The binder covered a patch of carbonic anhydrase from a Verrucomicrobiota bacterium where several strands and a short helix present hydrophobic side chains, bordered by loops carrying both acidic and basic residues. The binder was a 64-residue minibinder with two helices facing this surface.

Target sequence: MATNSYANAGMIFLGMTAEQAAKRRGELTKSQHPFAAIVSCSDSRVPPEIVFDEGLGDLFVVRVAGNVMNDENLGSVEYAVDHLAVRLIVVLGHQRCGAVKAAKDTIAAKTEAPAHIQSLVNAIRPAVEATVKGDLEATVEANVKNVVQALRSSTPILKPKVDSGEVRVIGGYYSLDTGSVTFLEEK

Starting binder sequence: NEYRRQFNAYESAYQLYEEVLEIYEDLNATSPEDLAMMARLRAKLERLEAKMEALQRIIDALEQ

Here is the predicted structure of the unmutated complex.
């Protein structure tokens, strides 16, 4: 078992020889060519490279509490598509997401979150309101679907490419209990 | 239980494989950027195939 006392490239490269790892790092000094962009939560238990079993340079990662969308996150996804030719975008929510729970609790209490945390509540609110009778996980999934739809409909860069089939945006849900990703229905 | 965990991992890998494959098959690349993307997608497909094969062997063993 690899040690958990440090974050390092060694854990990302566990399936590689030292020579393969050095070659990969060298290739990446010039440019990056990720095959996918991941929009996910900042939760420390959900690092995208580990969750998807990917290595250095494989993923373009955009993380924020609650996997919410703002102008900077959208710009990052647009950059991956427009500059890096990424054609697969995965929005990844997760079981027992603290930001979604905080939004759900704040809205139920009819209060506001402190300072800029309220911006997360505002972004998640449509999912909370759509799932009033559901549990936390229903809201987590609804929030993922909302972000997927926002990306699919975003003009001028993403929507034309999504409509033509050049770019795909899909939603996923990561279970903390099992360590598996379930991909959500696209309908 | 262990069977359900392995089955879920297989299904997740399969779903991602299908998404990557669709993008790969839609590429009709003539530019260096598209060719590089095809190579990256092919590598991911190969890794997902290997993962599904390994999981299938585990699932088969659990069914015995």
């Amino acid at each position: 078992m690899a040690t958990n006392s440090y974050a390092n490239a060694g854990m990302i490269f566990l399936g590689m020889t030292a020579e393969q790892a050095a070659k990969r790092r060298g290739e990446l000094t010039k440019s990056q060519h990720p095959f996918a962009a991941i929009v996910s939560c900042s939760d420390s238990r959900v690092p995208p490279e580990i969750v998807f079993d990917e290595g250095l340079g494989d993923l373009f990662v955009v993380r924020v509490a609650g996997n919410v969308m703002n102008d900077e996150n959208l710009g990052s996804v647009e950059y991956a598509v427009d500059h890096l030719a990424v054609r697969l975008i995965v929005v990844l929510g997760h079981q027992r997401c603290g930001a979604v729970k905080a939004a759900k609790d704040t809205i139920a209490a009819k209060t506001e979150a402190p300072a800029h945390i309220q911006s997360l509540v505002n972004a998640i609110r449509p999912a909370v309101e759509a799932t009033v009778k559901g549990d936390l996980e229903a809201t987590v999934e609804a929030n993922v679907k909302n972000v997927v739809q926002a990306l699919r409909s975003s003009t001028p860069i993403l929507k034309p490419k999504v409509d033509s089939g050049e770019v795909r945006v899909i939603g996923g849900y990561y279970s903390l209990d099992t360590g598996s990703v379930t991909f959500l229905e696209e309908k | 239980n262990e069977y359900r965990r392995q089955f879920n991992a297989y299904e997740s890998a399969y779903q991602l494989y299908e998404e990557v494959l669709e993008i790969y098959e839609d590429l009709n690349a003539t530019s260096p950027e598209d060719l590089a993307m095809m190579a990256r997608l092919r590598a991911k497909l190969e890794r997902l195939e290997a993962k599904m094969e390994a999981l299938q062997r585990i699932i088969d063993a659990l069914e015995q």

At the outset, the binder's first helix ran across the target's F183, I170 and L88 toward R168 and R87, while its second helix lay against the target's H33, F35, E54 and D58. Each design was made from the template, the best sequence up to that point, and compared with it. All structures and outcomes here were computed, with each predicted complex scored at its interface, and none was measured.

## Design 1: E19I

With E19I, in the binder's first helix, predicted affinity rose. The glutamate had formed a salt bridge with the target's R168, but it also lay against I170 and close to the like charge of E186. Isoleucine gave up the salt bridge and packed against the target's L88, I170 and F183. Covering that hydrophobic cluster, and removing the repulsion, was probably worth more than the ion pair. This became the template.

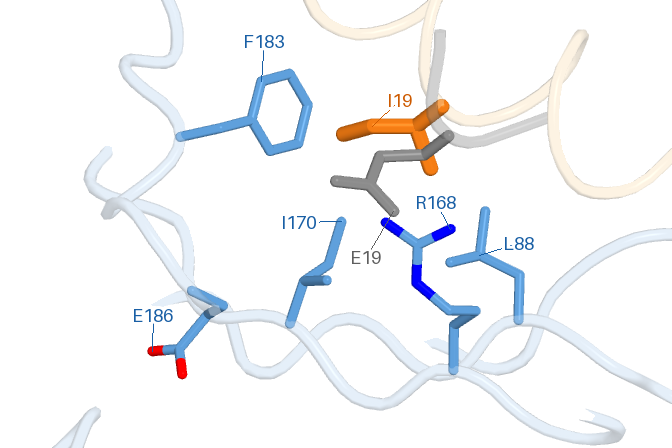
E19I beside the target's L88, R168, I170, F183 and E186, with the old side chain gray, the new one orange and target residues blue. These views use one predicted model apiece and draw its polar contacts as dashes; the description keeps to bonds found in a majority of the models.

## Design 2: S12N and Q15R

The first-helix pair S12N and Q15R was inferior by the score. Asparagine kept the serine's hydrogen bond to the backbone of the target's V181 and added packing there, while arginine lay on the target's F183 as glutamine had. The losses were farther off: the binder's I23 left the target's R87, and the binder's K44 lost a hydrogen bond to the backbone of the target's F52. The local contacts did not explain the decline, and neither replacement was kept.

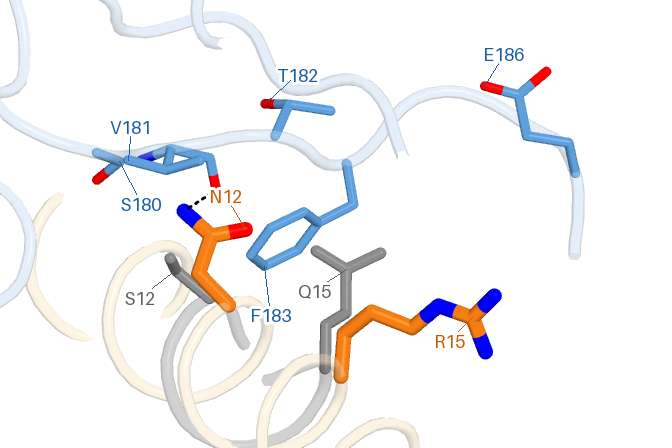
S12N and Q15R near the target's S180, V181, F183 and E186.

## Design 3: Q15R

Q15R alone left predicted affinity essentially unchanged, so the template stayed. Arginine again rested on the target's F183, which the aliphatic stretch of either side chain can do. Elsewhere one contact formed and others lapsed, to no net effect. By comparison, S12N was the likelier liability in the previous design, at least alongside R15.

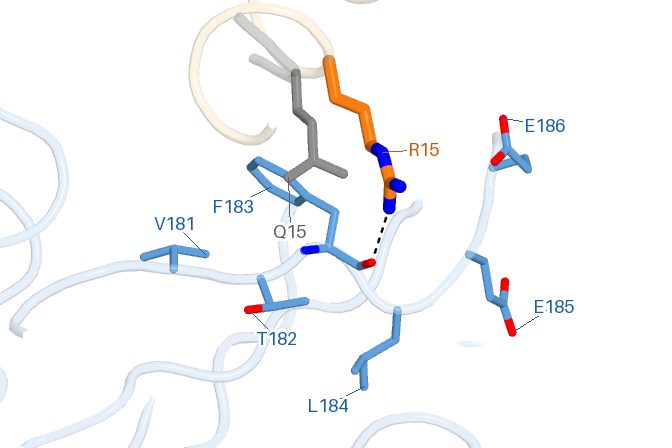
Q15R with the target's V181, F183 and E186.

## Design 4: K44M

Predicted affinity fell with K44M, in the second helix. Lysine had packed against the target's F35 and E54 while its amino group made a salt bridge with E54 and a hydrogen bond to the backbone of F52. Methionine preserved the packing but could make neither polar interaction. This site, where an aromatic ring adjoins an acidic loop, seemed to need the charged tip as well as the hydrocarbon stem. K44 was retained.

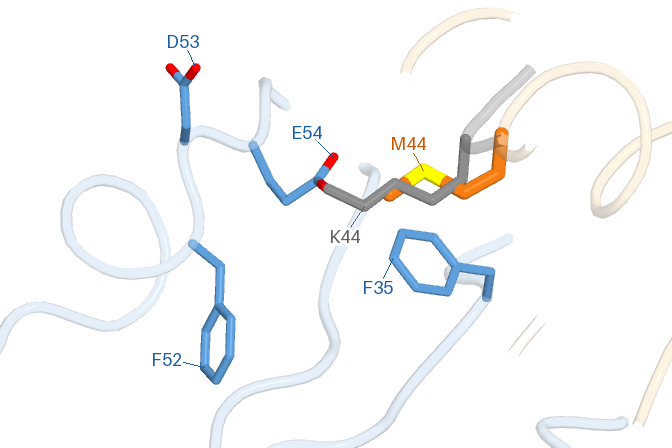
K44M among the target's F35, F52, D53 and E54.

## Design 5: I19E and P32E

Combining I19E with P32E gave a design far inferior by the score, and it was discarded. No reliable binding pose emerged, so there were no new contacts to read. The reversion removed the isoleucine that covered the target's L88, I170 and F183, yet the starting binder had docked with E19. That cast suspicion on P32E too. The proline made no consistent target contact and may instead have helped shape the beginning of the second helix.

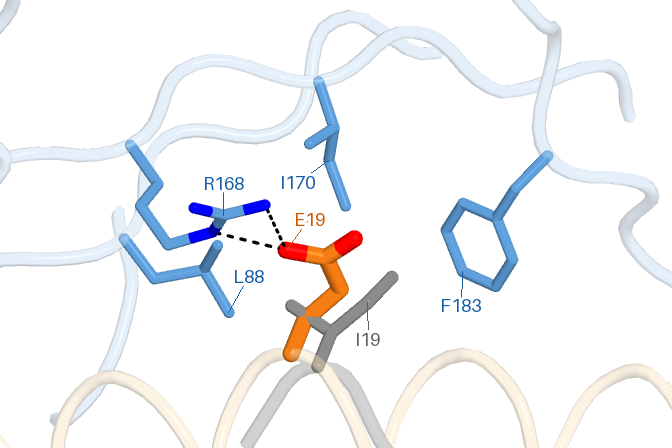
I19E with the target's L88, R168, I170 and F183.

## Design 6: L16I and I19E

When L16I accompanied I19E, predicted affinity fell, and the template was unchanged. The binder shifted, letting I16 reach the target's F35 and F52 as well as F183. E19 recovered its salt bridge with the target's R168 but did not reach F183, and the binder's M37 and R40 lost contacts with the target's F35 and H33, respectively. The result fitted the earlier preference for isoleucine at 19 and said little about L16I itself.

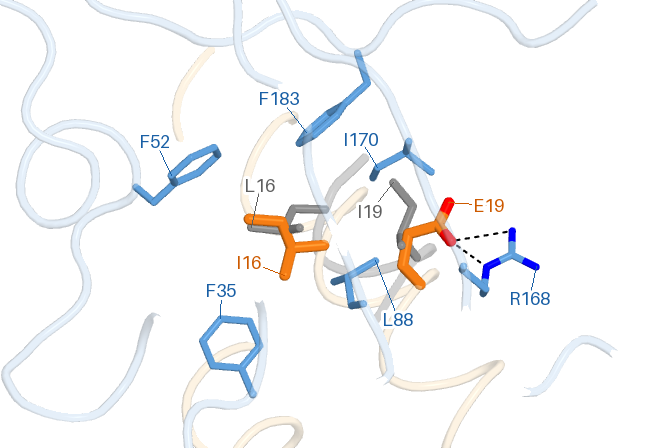
L16I and I19E against the target's F35, F52, L88, R168, I170 and F183.

## Design 7: A9L and L16F

A9L and L16F, both in the first helix, raised predicted affinity sharply. Alanine had only grazed the target's S180, whereas leucine packed on V51 and G179. Phenylalanine at 16 traded the target's F183 for a hydrophobic pocket lined by A36, I38, F52, L59, L88 and V90. The pose moved, and the binder's R5 gained hydrogen bonds to the target's Y174 and the backbone of L176. Better burial of nonpolar surface was a plausible cause, though this design could not divide the credit. Both replacements entered the template.

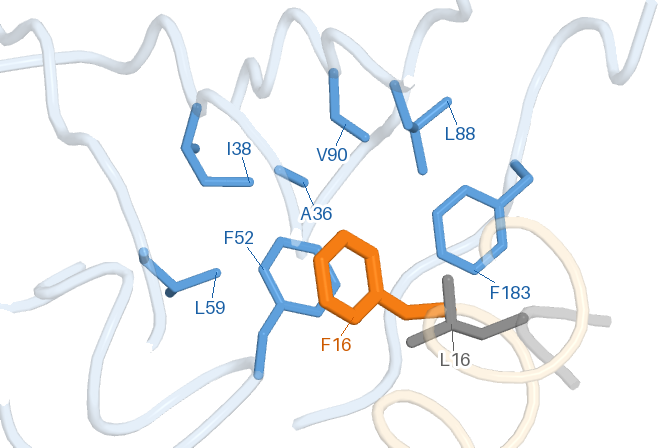
L16F with the target's A36, I38, F52, L59, L88, V90 and F183.

## Design 8: L9A and I19E

The double reversion L9A and I19E proved inferior by the score. Alanine scarcely reached the target's V51 and G179, where leucine had packed. Glutamate paired with the target's R168 and still touched L88, but lost I170 and F183. Either loss could have mattered, and the remaining F16 did not make up for them. The template kept L9 and I19.

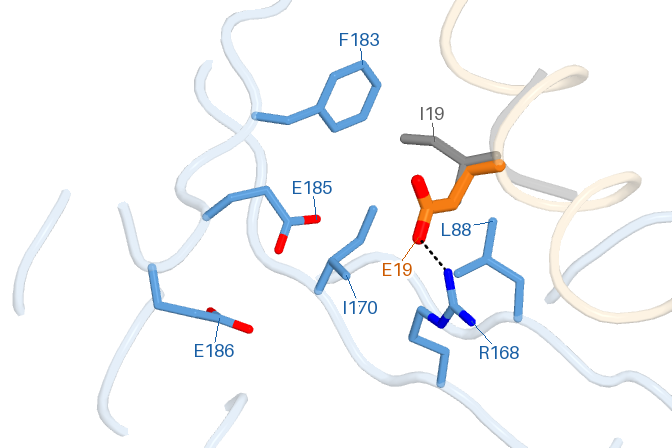
I19E near the target's L88, R168, I170, F183 and E186.

## Design 9: Q15H and Y24F

Predicted affinity held level with Q15H and Y24F, and neither was adopted. Histidine stayed on the target's F183 and added a hydrogen bond to E186, perhaps too exposed to water to be worth much. Phenylalanine lay against the target's R87 just as tyrosine had, suggesting that the hydroxyl was dispensable.

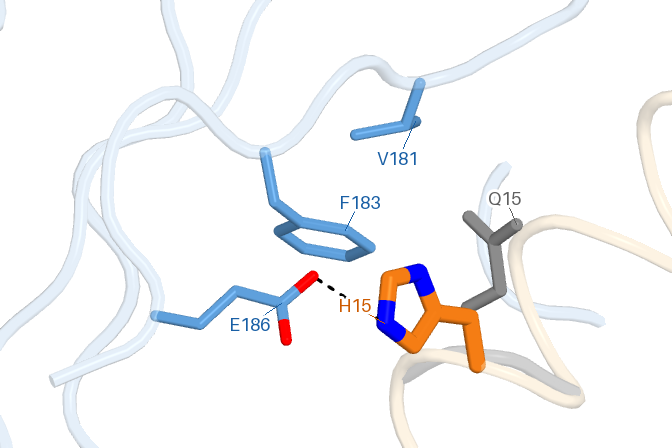
Q15H beside the target's V181, F183 and E186.

## Design 10: L9V and F16L

L9V together with F16L was superior by the score and became the template. Valine packed against the target's D53 instead of V51 and G179. Leucine at 16 withdrew from the pocket and lay across the target's F35, F52 and F183, while the binder's S12 and V20 gained packing on the target's F52 and F35, respectively.

With L16 restored, this sequence differed from design 1 only by A9V, yet scored well above it. The large ring at 16 was therefore unnecessary, and valine at 9 was enough for the gain. I would infer that a modest nonpolar side chain there helped seat this end of the helix.

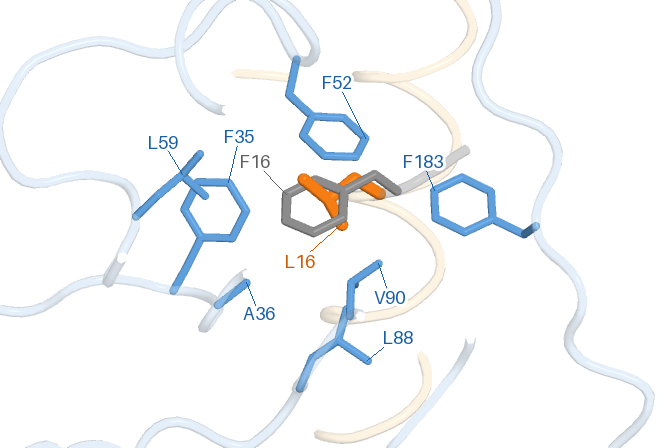
F16L with the target's F35, F52, L59, L88, V90 and F183.

## Design 11: A13Q and R47S

A13Q and R47S made no appreciable difference to predicted affinity and were not carried forward. Glutamine, in the first helix, reached residues that alanine had only brushed, hydrogen bonding to the target's E54 and the backbone of F52 and D53. However, the binder's V9 and Y10 lost their packing on the target's D53, which may have offset this. In the second helix, serine gave up only the arginine's glancing contact with the target's G15.

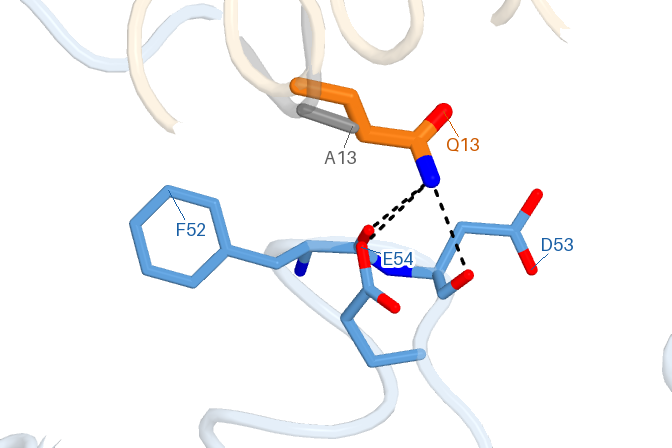
A13Q next to the target's F52, D53 and E54.

## Design 12: V9K

Predicted affinity dropped steeply with V9K, and valine stayed. Although valine had packed on the target's acidic D53, lysine formed no salt bridge there and merely skimmed T178 and S180. The binder shifted, and its R5 lost hydrogen bonds to the target's Y174, L176 and D177. A long, charged side chain apparently could not settle where valine and leucine had packed.

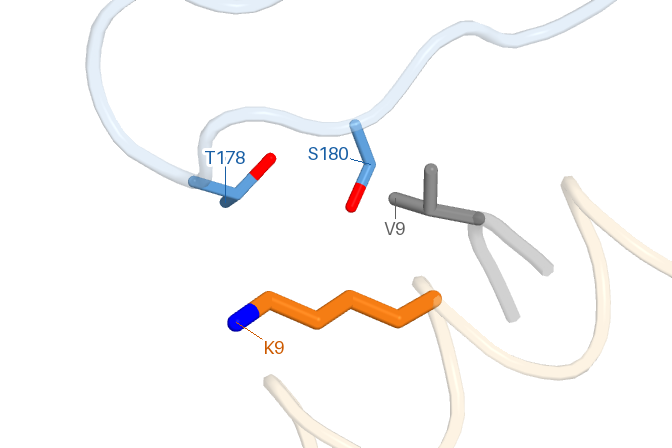
V9K near the target's T178 and S180, with the old binder laid onto the new pose.

## Design 13: V20S and R47Y

The design carrying V20S and R47Y was on a par with the template, which stood. Serine at 20, in the first helix, kept the target's F35 but lost L88, which the binder's L16 picked up. Tyrosine at 47 found the target's L14, while the binder's K44 lost its salt bridge to the target's D58. Either both positions were tolerant or small gains and losses cancelled.

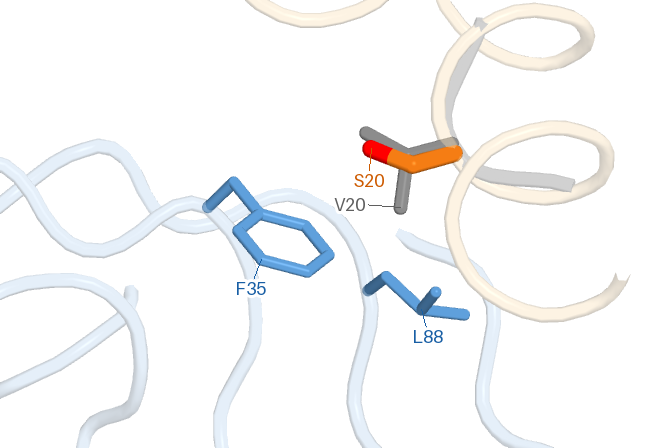
V20S with the target's F35 and L88.

## Design 14: L16V and Y24D

L16V with Y24D lowered predicted affinity and was set aside. The shorter valine still touched the target's F35 and F52 but no longer F183, and the binder's I19 came away from the target's I170 and F183. Aspartate at 24 exchanged ring packing for a salt bridge with the target's R87, while the binder's D26 lost its own with the target's R168. Thinner hydrophobic packing was a likely cause, but the two replacements were not separated.

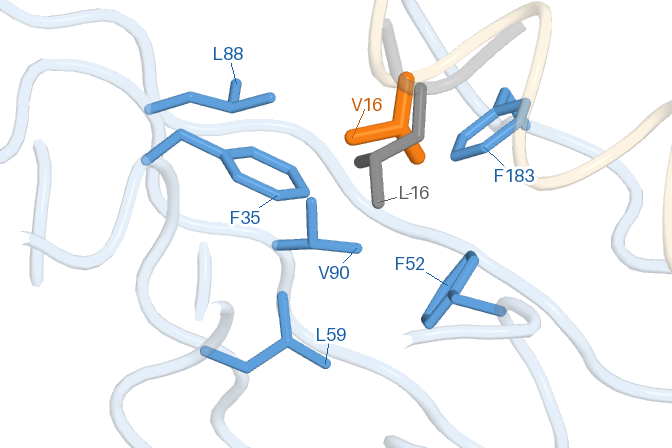
L16V facing the target's F35, F52, L59, L88, V90 and F183.

## Design 15: R5A and Y17V

After R5A and Y17V, both in the first helix, predicted affinity was about the same, and the template was retained. Alanine lost all of the arginine's hydrogen bonds to the target's Y174, L176 and D177. Valine at 17 kept the target's F35 but lost the tyrosine's packing and hydrogen bond with E54. The main gain was the binder's A13 touching the target's F52. The R5 network may thus have accompanied a favorable pose without contributing much to it.

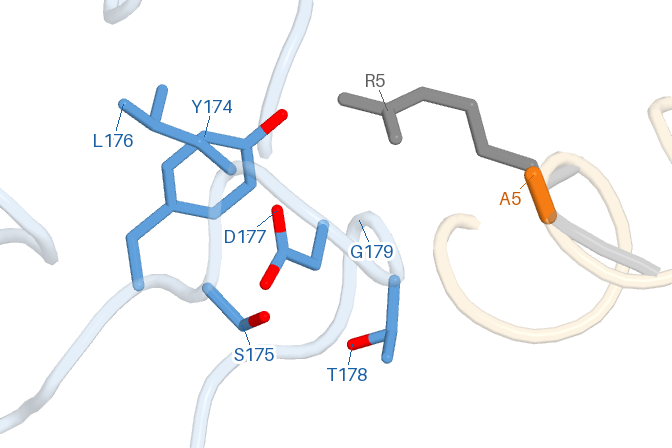
R5A beside the target's Y174, L176, D177, T178 and G179.

## Design 16: I19L and D26N

I19L and D26N together were far inferior by the score, and neither was kept. Leucine held the target's I170 and F183 but missed L88. Asparagine, near the end of the first helix, lost the aspartate's salt bridge with the target's R168 and found no lasting partner. The pose shifted, pulling the binder's R5 from the target's Y174 and L176. Side-chain shape at 19, charge at 26, or both could have been responsible.

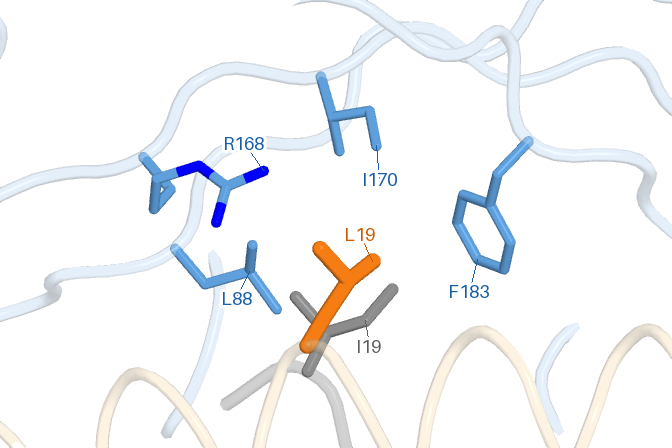
I19L with the target's L88, R168, I170 and F183.

## Design 17: S12M and R47Q

With S12M and R47Q, predicted affinity declined, leaving the template in place. Serine had fitted against the target's F52 and V181 and hydrogen bonded to the V181 backbone. Methionine packed on the target's S180 and V181 but lost both that bond and F52. Glutamine at 47 made no persistent contact. Since other designs had tolerated changes at 47, and S12N had also looked unfavorable, extra bulk at 12 was the more probable cause.

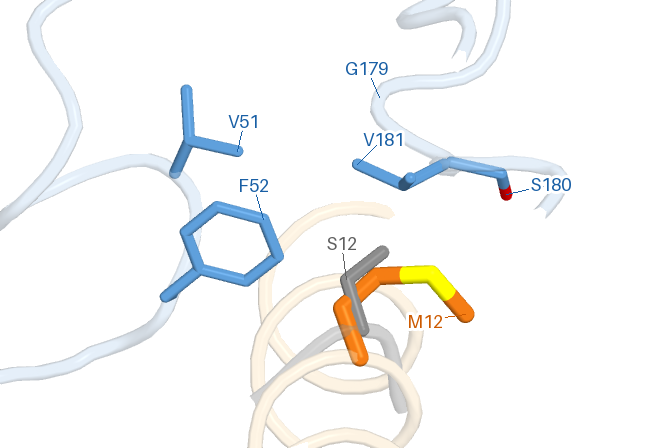
S12M among the target's F52, G179, S180 and V181.

## Design 18: L16E

L16E caused a large fall in predicted affinity and was rejected. Leucine had lain across the target's F35, F52 and F183. Glutamate kept only F183 and sat near the like charge of the target's E54. The binder shifted, and its R5 again lost its hydrogen bonds. The cost of placing a carboxylate in an aromatic patch, compounded by repulsion, would account for this.

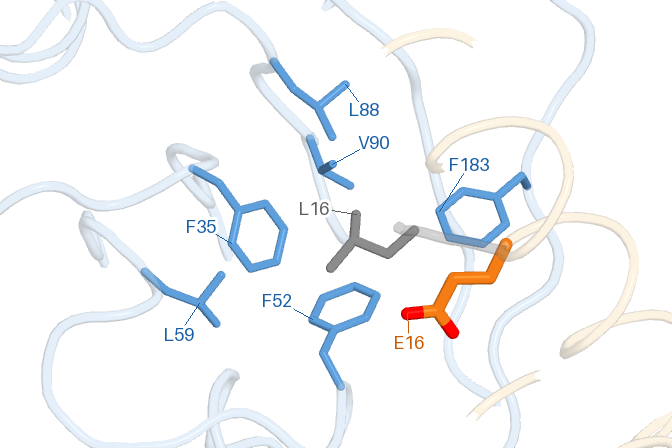
L16E with the target's F35, F52, L59, L88, V90 and F183.

## What the predictions favored

The best sequence overall was design 10, far superior to the start by the score and with a confidently predicted interface. It differed from the start only by A9V and E19I.

Final binder sequence: NEYRRQFNVYESAYQLYEIVLEIYEDLNATSPEDLAMMARLRAKLERLEAKMEALQRIIDALEQ

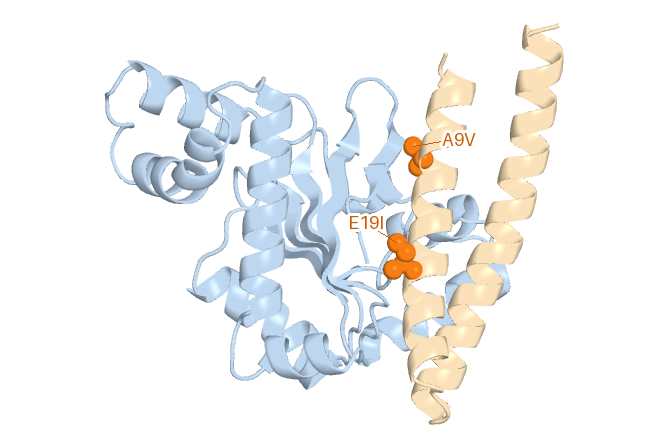
The whole final complex, with the target pale blue, the binder pale orange and the side chains that differ from the start as orange spheres.

The predictions favored a nonpolar face on the binder's first helix: valine at 9 against the target's D53, leucine at 16 across the target's F35, F52 and F183, and isoleucine at 19 on the target's L88, I170 and F183. Leucine at 9 with phenylalanine at 16 also scored well, though less so. Position 12 appeared to need a small serine, bonded to the backbone of the target's V181.

Charge was favored around the rim, most clearly lysine at 44 beside the target's E54. The binder's E22 and D26 paired with the target's R168, and the binder's D34 with the target's R87, though their separate worth was not tested. Binder positions 15 and 47 were permissive, and 5, 13, 17 and 20 each tolerated a change within a paired design.

The predictions argued against lysine at 9, glutamate at 16 or 19, and losing the charge at 44. Less certainly, because they came in pairs, they disfavored enlarging 12, shortening 16, replacing P32, and combining leucine at 19 with a neutral residue at 26. Added hydrogen bonds or salt bridges were not enough to raise predicted affinity, and the gains came from nonpolar side chains that fitted the target's surface.